# Design review: a minibinder for a Maricaulis DUF2794 protein

The binder covers a surface of the Maricaulis DUF2794 domain-containing protein where a helix lies beside a strand. Aliphatic and aromatic side chains form the middle of this surface, charged ones border it, and a further hydrophobic patch extends over other strands and loops.

Target sequence: MQSLSPFAKRKPDPVMWNRRELDAILRVYGRFVAQGEWKDYAIDGLRTEAVFSIFRRASEVPMFTVVKTPADTNRQGQYKVIAMSGQILKRGNDLTQVMKVFEKKKFQVID

The starting binder has 75 residues and three helices: QKRILNFEEFLKYYKPVKKKKNDIRALYEFVVYQYKKLKKTKNPKKRKQLIQIIEFFADELIEAIKKLKKKLKKQ

Modelled complex:
Amino acid sequence: MQSLSPFAKRKPDPVMWNRRELDAILRVYGRFVAQGEWKDYAIDGLRTEAVFSIFRRASEVPMFTVVKTPADTNRQGQYKVIAMSGQILKRGNDLTQVMKVFEKKKFQVID
Amino acid sequence: QKRILNFEEFLKYYKPVKKKKNDIRALYEFVVYQYKKLKKTKNPKKRKQLIQIIEFFADELIEAIKKLKKKLKKQ
Repeated sequence: MQSLSPFAKRKPDPVMWNRRELDAILRVYGRFVAQGEWKDYAIDGLRTEAVFSIFRRASEVPMFTVVKTPADTNRQGQYKVIAMSGQILKRGNDLTQVMKVFEKKKFQVID
Repeated sequence: QKRILNFEEFLKYYKPVKKKKNDIRALYEFVVYQYKKLKKTKNPKKRKQLIQIIEFFADELIEAIKKLKKKLKKQ
């Protein structure tokens, strides 16, 4: 009789990408998929952040990660793109602007 | 040794496909791959995300087919 507990301990909900955020990522990611460049991804929700990982086809190591950390909204921004080296390539509160780091024209202009 | 690459160095190391790709075939293969993942996925939140991804790339595939259809009508 006393073995039944009405209140089970529940894990906090993970940070997740919403539909608008995922659409913003896919607009950029989709171009590379259509070109045959990027073949895989992973989506993870963690306690403090949501992660979209981008893989080269044969690699087990992500080439890039796109990360949302809501706690950083009032600091340097909640969105960032991280290279495989761990380097933050771009950061801000506008995901569409952060995703522009993947535009190849910007790399050809930087000498 | 440790070989840390910045983004520009990584792009030089990255081997892009040199041949022109048929975007319809690439998009079709990607959608099929995502559907195979969906069949093995039980978590409702992950299924919802996979459905969104499939929908997005299905729409891209339809647009690619519409471009081909328009090109053929101009013959």

All structures and shifts in binding described here come from computation, with none measured in an experiment. Each mutant is compared with the parent sequence, meaning the best design so far, and every edit is to the binder.

## 1. F57Y

If F57Y goes ahead, the parent sequence is predicted to remain the better binder. Binder F57, on helix 3, rests against target Y29, G30 and V33. Tyrosine keeps the ring but adds a hydroxyl, and the mutant cannot be placed reliably on the target. This largely nonpolar spot may lack the room or the partner that a hydroxyl needs. F57 stays.

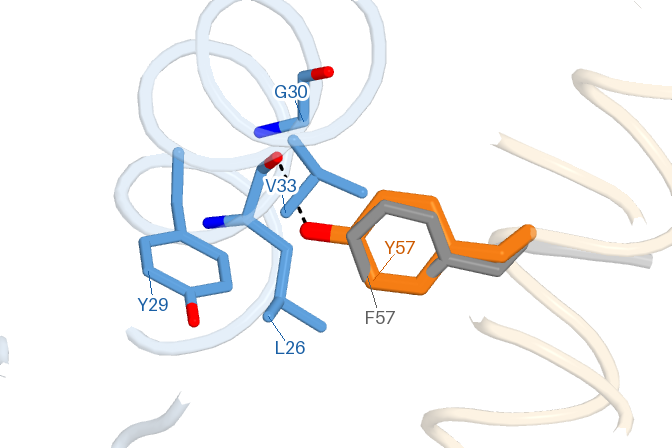
F57Y near target L26, Y29, G30 and V33, with the old side chain gray, the new one orange and target residues blue. The close-ups each come from a single predicted structure, whose polar contacts are dashed; some don't hold up in repeat predictions, and the text doesn't count them.

## 2. K46G+F57V

Status of K46G+F57V: predicted affinity diminished versus the parent sequence. Binder K46, also on helix 3, only grazes target I43, and the mutant has no dependable binding arrangement. Valine may be too short to replace the F57 ring, and glycine may loosen the helix, but their effects cannot be separated. Neither edit is kept.

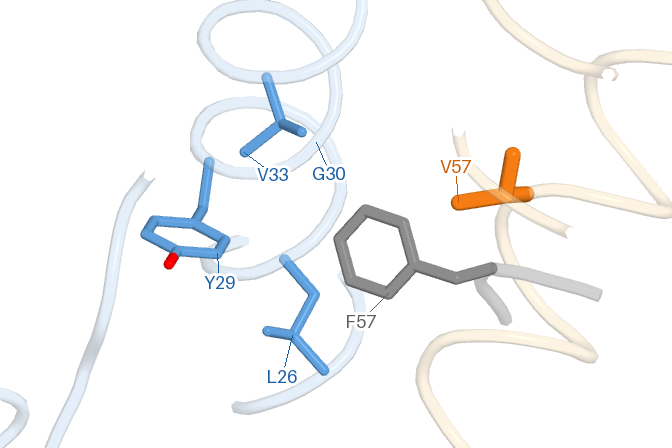
F57V beside target L26, Y29, G30 and V33.

## 3. Q34W

Per the model, binding after Q34W moves downward relative to the parent sequence. Binder Q34, on helix 2, lies against target Y41 and hydrogen-bonds to it. With tryptophan the binder's placement becomes uncertain, plausibly because the bulky indole does not fit where a slender amide does. The edit is dropped.

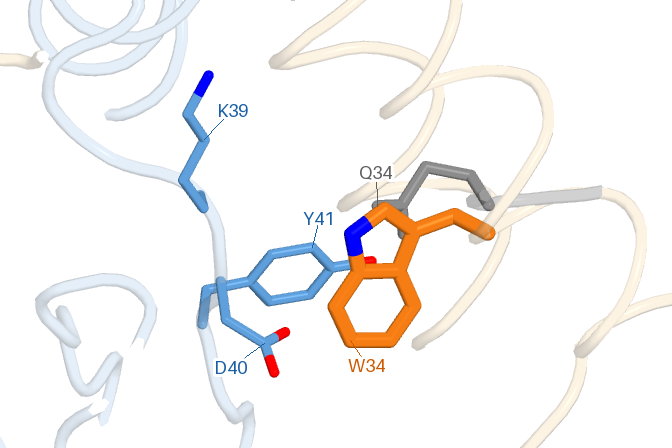
Q34W laid onto the parent pose, with target K39, D40 and Y41.

## 4. Q34N

The expectation is that Q34N strengthens binding. Asparagine preserves both the hydrogen bond and the packing with target Y41, using a side chain one methylene shorter. The binder repositions, bringing its E8 against target K105 and taking its F57 off target Y29. Set beside Q34W, this suggests that a compact amide suits the site, though the gain may come through the altered seating. Q34N enters the parent sequence.

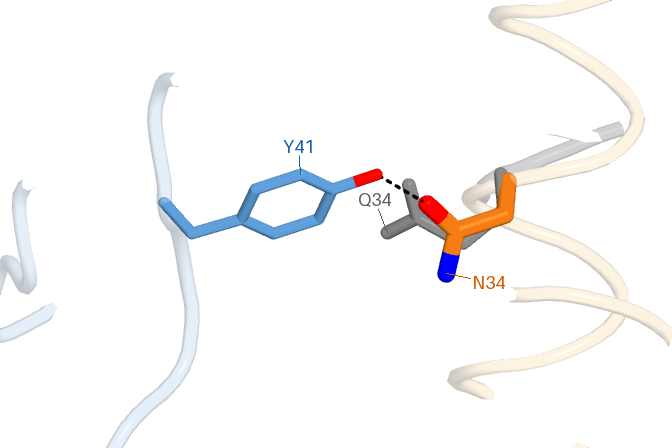
Q34N next to target Y41.

## 5. D23W

With D23W in place, the parent sequence is predicted to be the better binder by far. Binder D23, on helix 2, makes only glancing contact with target A34, yet the mutant finds no reliable pose. That faint contact does not explain so large a loss. The added bulk or the missing charge could be responsible, and the aspartate stays.

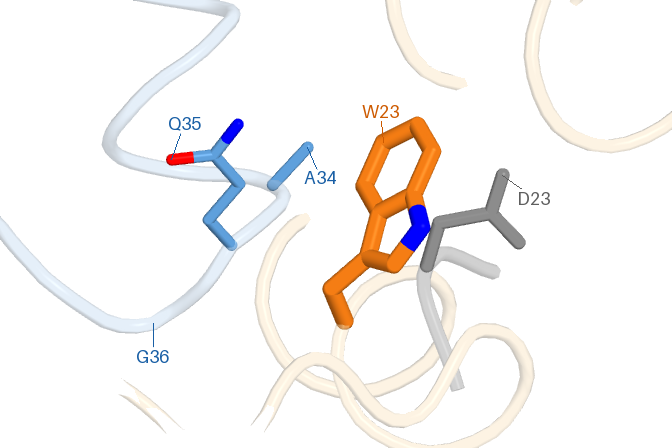
D23W laid onto the parent pose, near target A34, Q35 and G36.

## 6. K12I

Status of K12I: computed affinity about level with the parent sequence. Neither lysine nor isoleucine at this helix 1 position holds a lasting contact with the target. The pose changes, so that binder Q49 meets target L22 while binder E8 leaves target K105, with no evident net benefit. The edit is not carried forward.

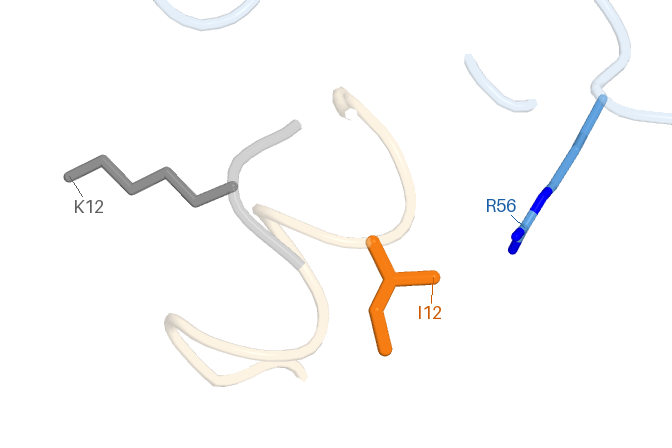
K12I and target R56, with the old binder laid onto the new pose.

## 7. Q52K+F56I

Modelled binding after Q52K+F56I moves sharply downward. In the parent sequence, Q52 hydrogen-bonds to target D23 and the backbone of target R19, and leans on target R19 and L22. A turn along helix 3, binder F56 covers target L26 and R27.

The mutant has no trustworthy pose. Lysine cannot both donate and accept hydrogen bonds as an amide does, and it brings positive charge near target R19, while isoleucine lacks the ring's broad face. Either or both could account for the loss, and both are discarded.

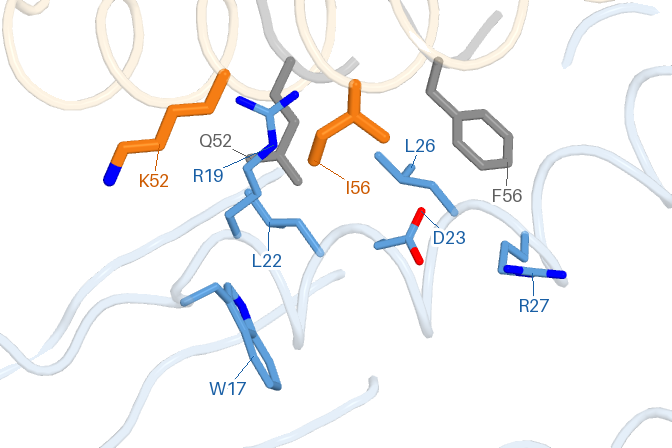
Q52K+F56I among target W17, R19, L22, D23, L26 and R27.

## 8. A26N

The forecast is that A26N greatly strengthens binding. Alanine at this helix 2 position simply touches target A34. Asparagine keeps that contact and adds a hydrogen bond to the A34 backbone, which a methyl group cannot offer.

As the binder resettles, its Q49 and I53 reach target L22, its F57 regains target Y29, and its E8 loses target K105. The new bond probably anchors helix 2 in a position that also seats helix 3 better. A26N joins Q34N in the parent sequence.

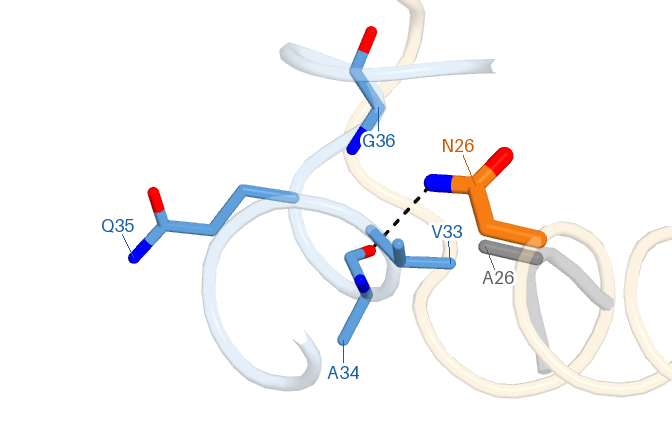
A26N alongside target V33, A34, Q35 and G36.

## 9. P16K+K19I

If P16K+K19I goes ahead, the parent sequence is expected to outperform it by a wide margin. Both positions lie in the binder loop between helices 1 and 2. P16 brushes target E37 and Q108, whereas binder K19 and both replacements have no persistent target contact. The pose shifts, but the contacts do not explain the loss. One possibility is that the loop's shape, which proline restrains, helps align the helices. The original loop is retained.

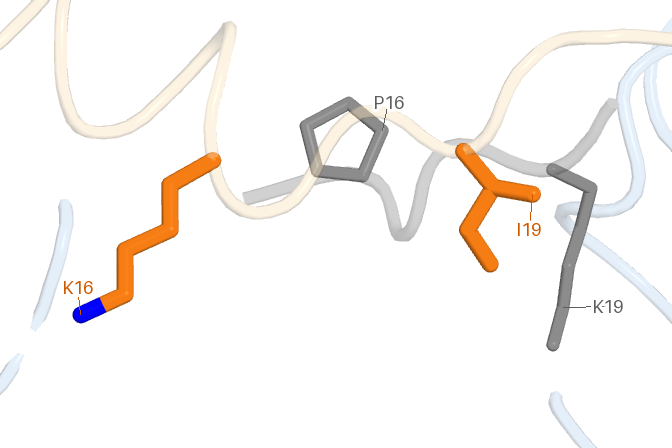
P16K+K19I with the old binder laid onto the new pose and no target residue near enough to draw.

## 10. D23W with N26 present

Status of D23W in this background: predicted affinity reduced versus the parent sequence. Binder D23 now sits against target A34, and tryptophan does the same, while binder F7 picks up contact with target F107. The mutant has a defined pose this time, but its larger ring finds no new partner. Losses in both backgrounds suggest that the small, charged residue suits this position for reasons the contacts do not reveal. The edit is again set aside.

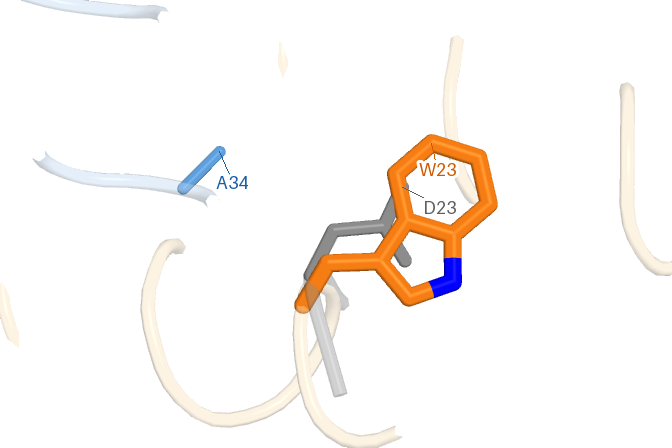
D23W beside target A34.

## 11. L11I+Q49E

Per the model, binding after L11I+Q49E falls far below that of the parent sequence. On helix 1, L11 skims target L89 and K106, whereas isoleucine settles against target F107. On helix 3, Q49 contacts target L22 and I43, but glutamate keeps only I43. In the shifted pose, binder I53 also leaves target L22, although binder K46 gains a hydrogen bond to the target I43 backbone.

Uncovering L22 and putting a charge beside nonpolar side chains are plausible costs, but neither edit is tested alone. Neither is kept.

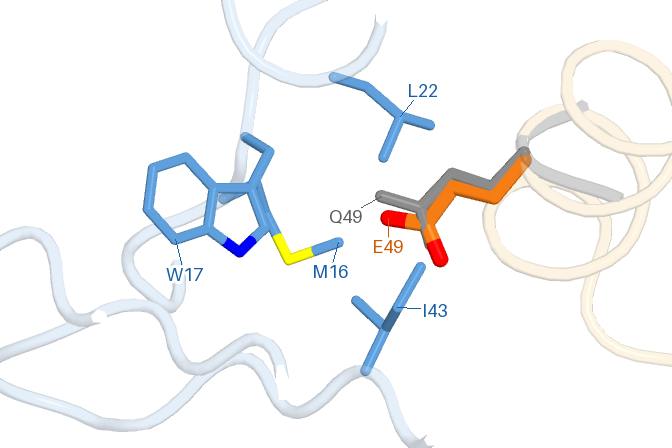
Q49E with target M16, W17, L22 and I43.

## 12. F57E

The prediction is that F57E severely weakens binding. Binder F57 at this stage nestles among target L26, Y29, G30 and V33, and with glutamate no convincing complex forms. Burying a carboxylate there would probably strip away its water without compensation. Together with the tyrosine and valine mutants, this points to a preference for a large, wholly nonpolar side chain. F57 remains.

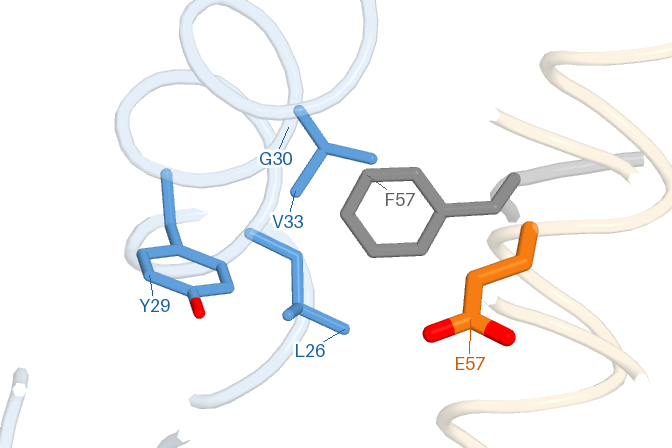
F57E facing target L26, Y29, G30 and V33.

## 13. F30H+Y33M

If F30H+Y33M goes ahead, the parent sequence is predicted to be outperformed. Both edits lie on helix 2. Binder F30 contacts target Y29, V33 and Y41; histidine keeps Y29 and V33, trades Y41 for K39, and adds a hydrogen bond to Y29. Binder Y33 touches and hydrogen-bonds to target D40; methionine gives up the bond but lies along both D40 and Y41.

Elsewhere, binder K37 and Q49 gain hydrogen bonds to the backbones of target Y41 and W17, respectively, and binder F56 reaches target G30. The edits may complement each other, with histidine supplying a polar ring and flexible methionine taking over the packing on Y41. Neither can be credited alone, and both enter the parent sequence.

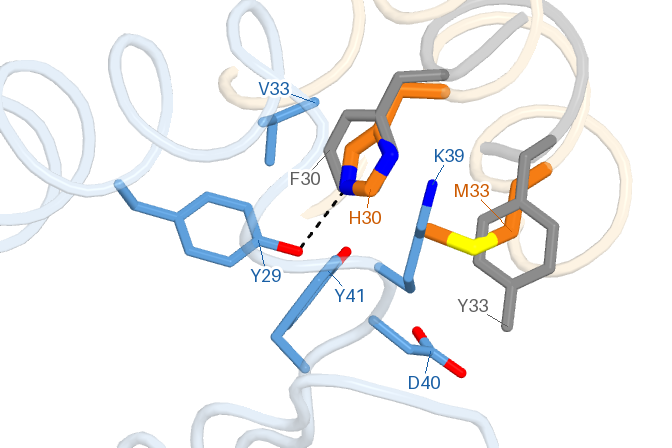
F30H+Y33M with target Y29, V33, K39, D40 and Y41.

## 14. I62K

Status of I62K: modelled affinity essentially retained from the parent sequence. This helix 3 position has no sustained target contact with either side chain, which probably explains why it tolerates a charge. The parent sequence keeps I62.

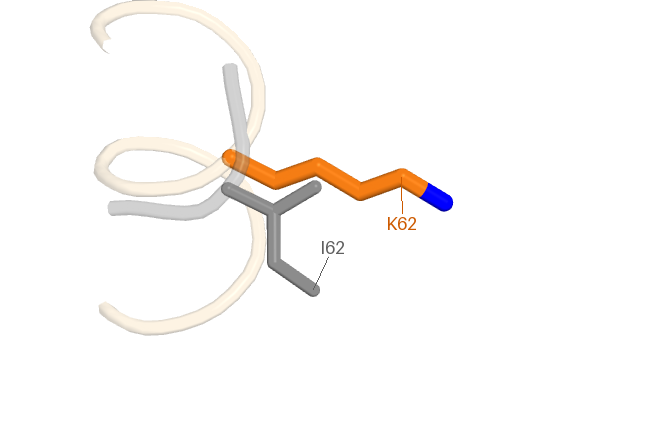
I62K, with no target residue close enough to show.

## 15. K45Q+K46M

Computed binding after K45Q+K46M moves neither clearly up nor down. On helix 3, binder K45 grazes target D13 and M16, and glutamine is similarly tentative with target P14 and M16. Methionine at position 46 rests on target I43, where lysine has no stable contact, and binder K37 gains packing against target Y41. The added contacts may be too peripheral to matter. The pair is not adopted.

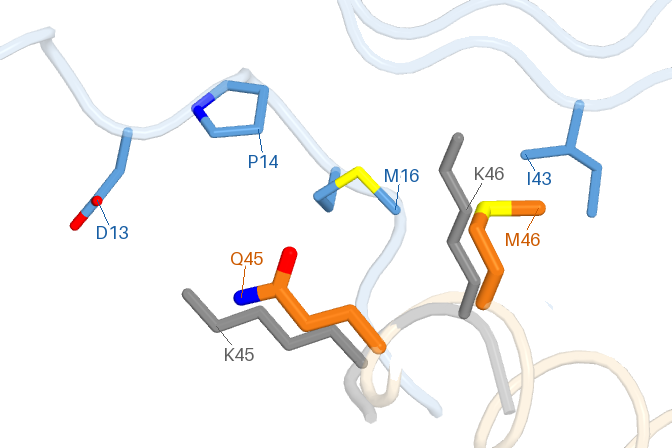
K45Q+K46M near target D13, P14, M16 and I43.

## 16. K45Q

The expectation is that K45Q alone leaves binding about unchanged. Glutamine loses the faint contact with target D13 and still just reaches target M16. In agreement with the preceding mutant, the positive charge here appears to contribute little. The edit is not taken up.

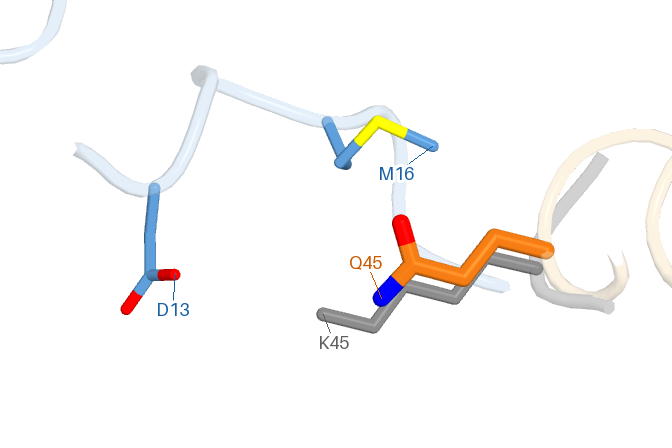
K45Q near target D13 and M16.

## The resulting design and what the target wants

The best design carries A26N+F30H+Y33M+Q34N. It is predicted to bind far better than the starting binder, and its interface is modelled with confidence.

Final sequence: QKRILNFEEFLKYYKPVKKKKNDIRNLYEHVVMNYKKLKKTKNPKKRKQLIQIIEFFADELIEAIKKLKKKLKKQ

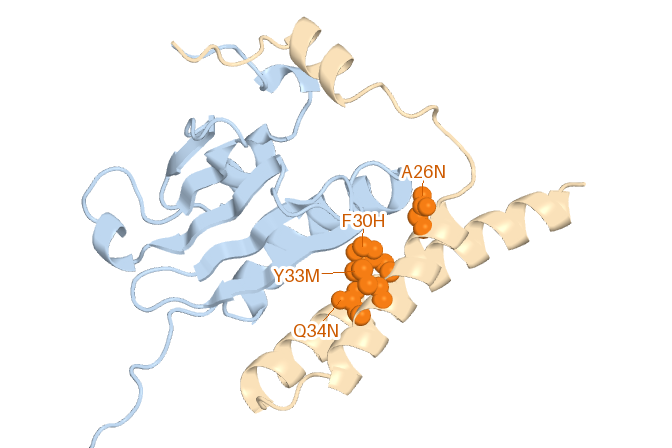
The whole final complex, with the target pale blue, the binder pale orange and the side chains of A26N+F30H+Y33M+Q34N as orange spheres.

On binder helix 2, the predictions favor compact side chains that both pack and hydrogen-bond. Asparagine at 26 engages the target A34 backbone and gives the largest predicted gain, while asparagine at 34 engages target Y41. Histidine at 30 and methionine at 33 are supported as a pair, facing target Y29 and the strand from K39 to Y41. Binder K37, never edited, forms a salt bridge with target D40.

On helix 3, the predictions favor phenylalanine at 57 against target Y29, G30 and V33. They also favor keeping the ring at 56 and the neutral amides at 49 and 52, though that evidence comes from paired edits. Binder I53 covers target L22, L26 and Y41, and binder E55 pairs with target R19. The helix 1 aromatics F7, F10, Y13 and Y14 cover the target patch of M63, F64, M84 and F107. These last roles, from I53 onward, rest on the modelled structure alone.

The predictions argue against tryptophan at binder positions 23 and 34, a hydroxyl or negative charge at 57, and replacing loop residues P16 and K19 together. The edits tried at binder positions 12, 45, 46 and 62 make little difference to predicted binding, even where they add a contact.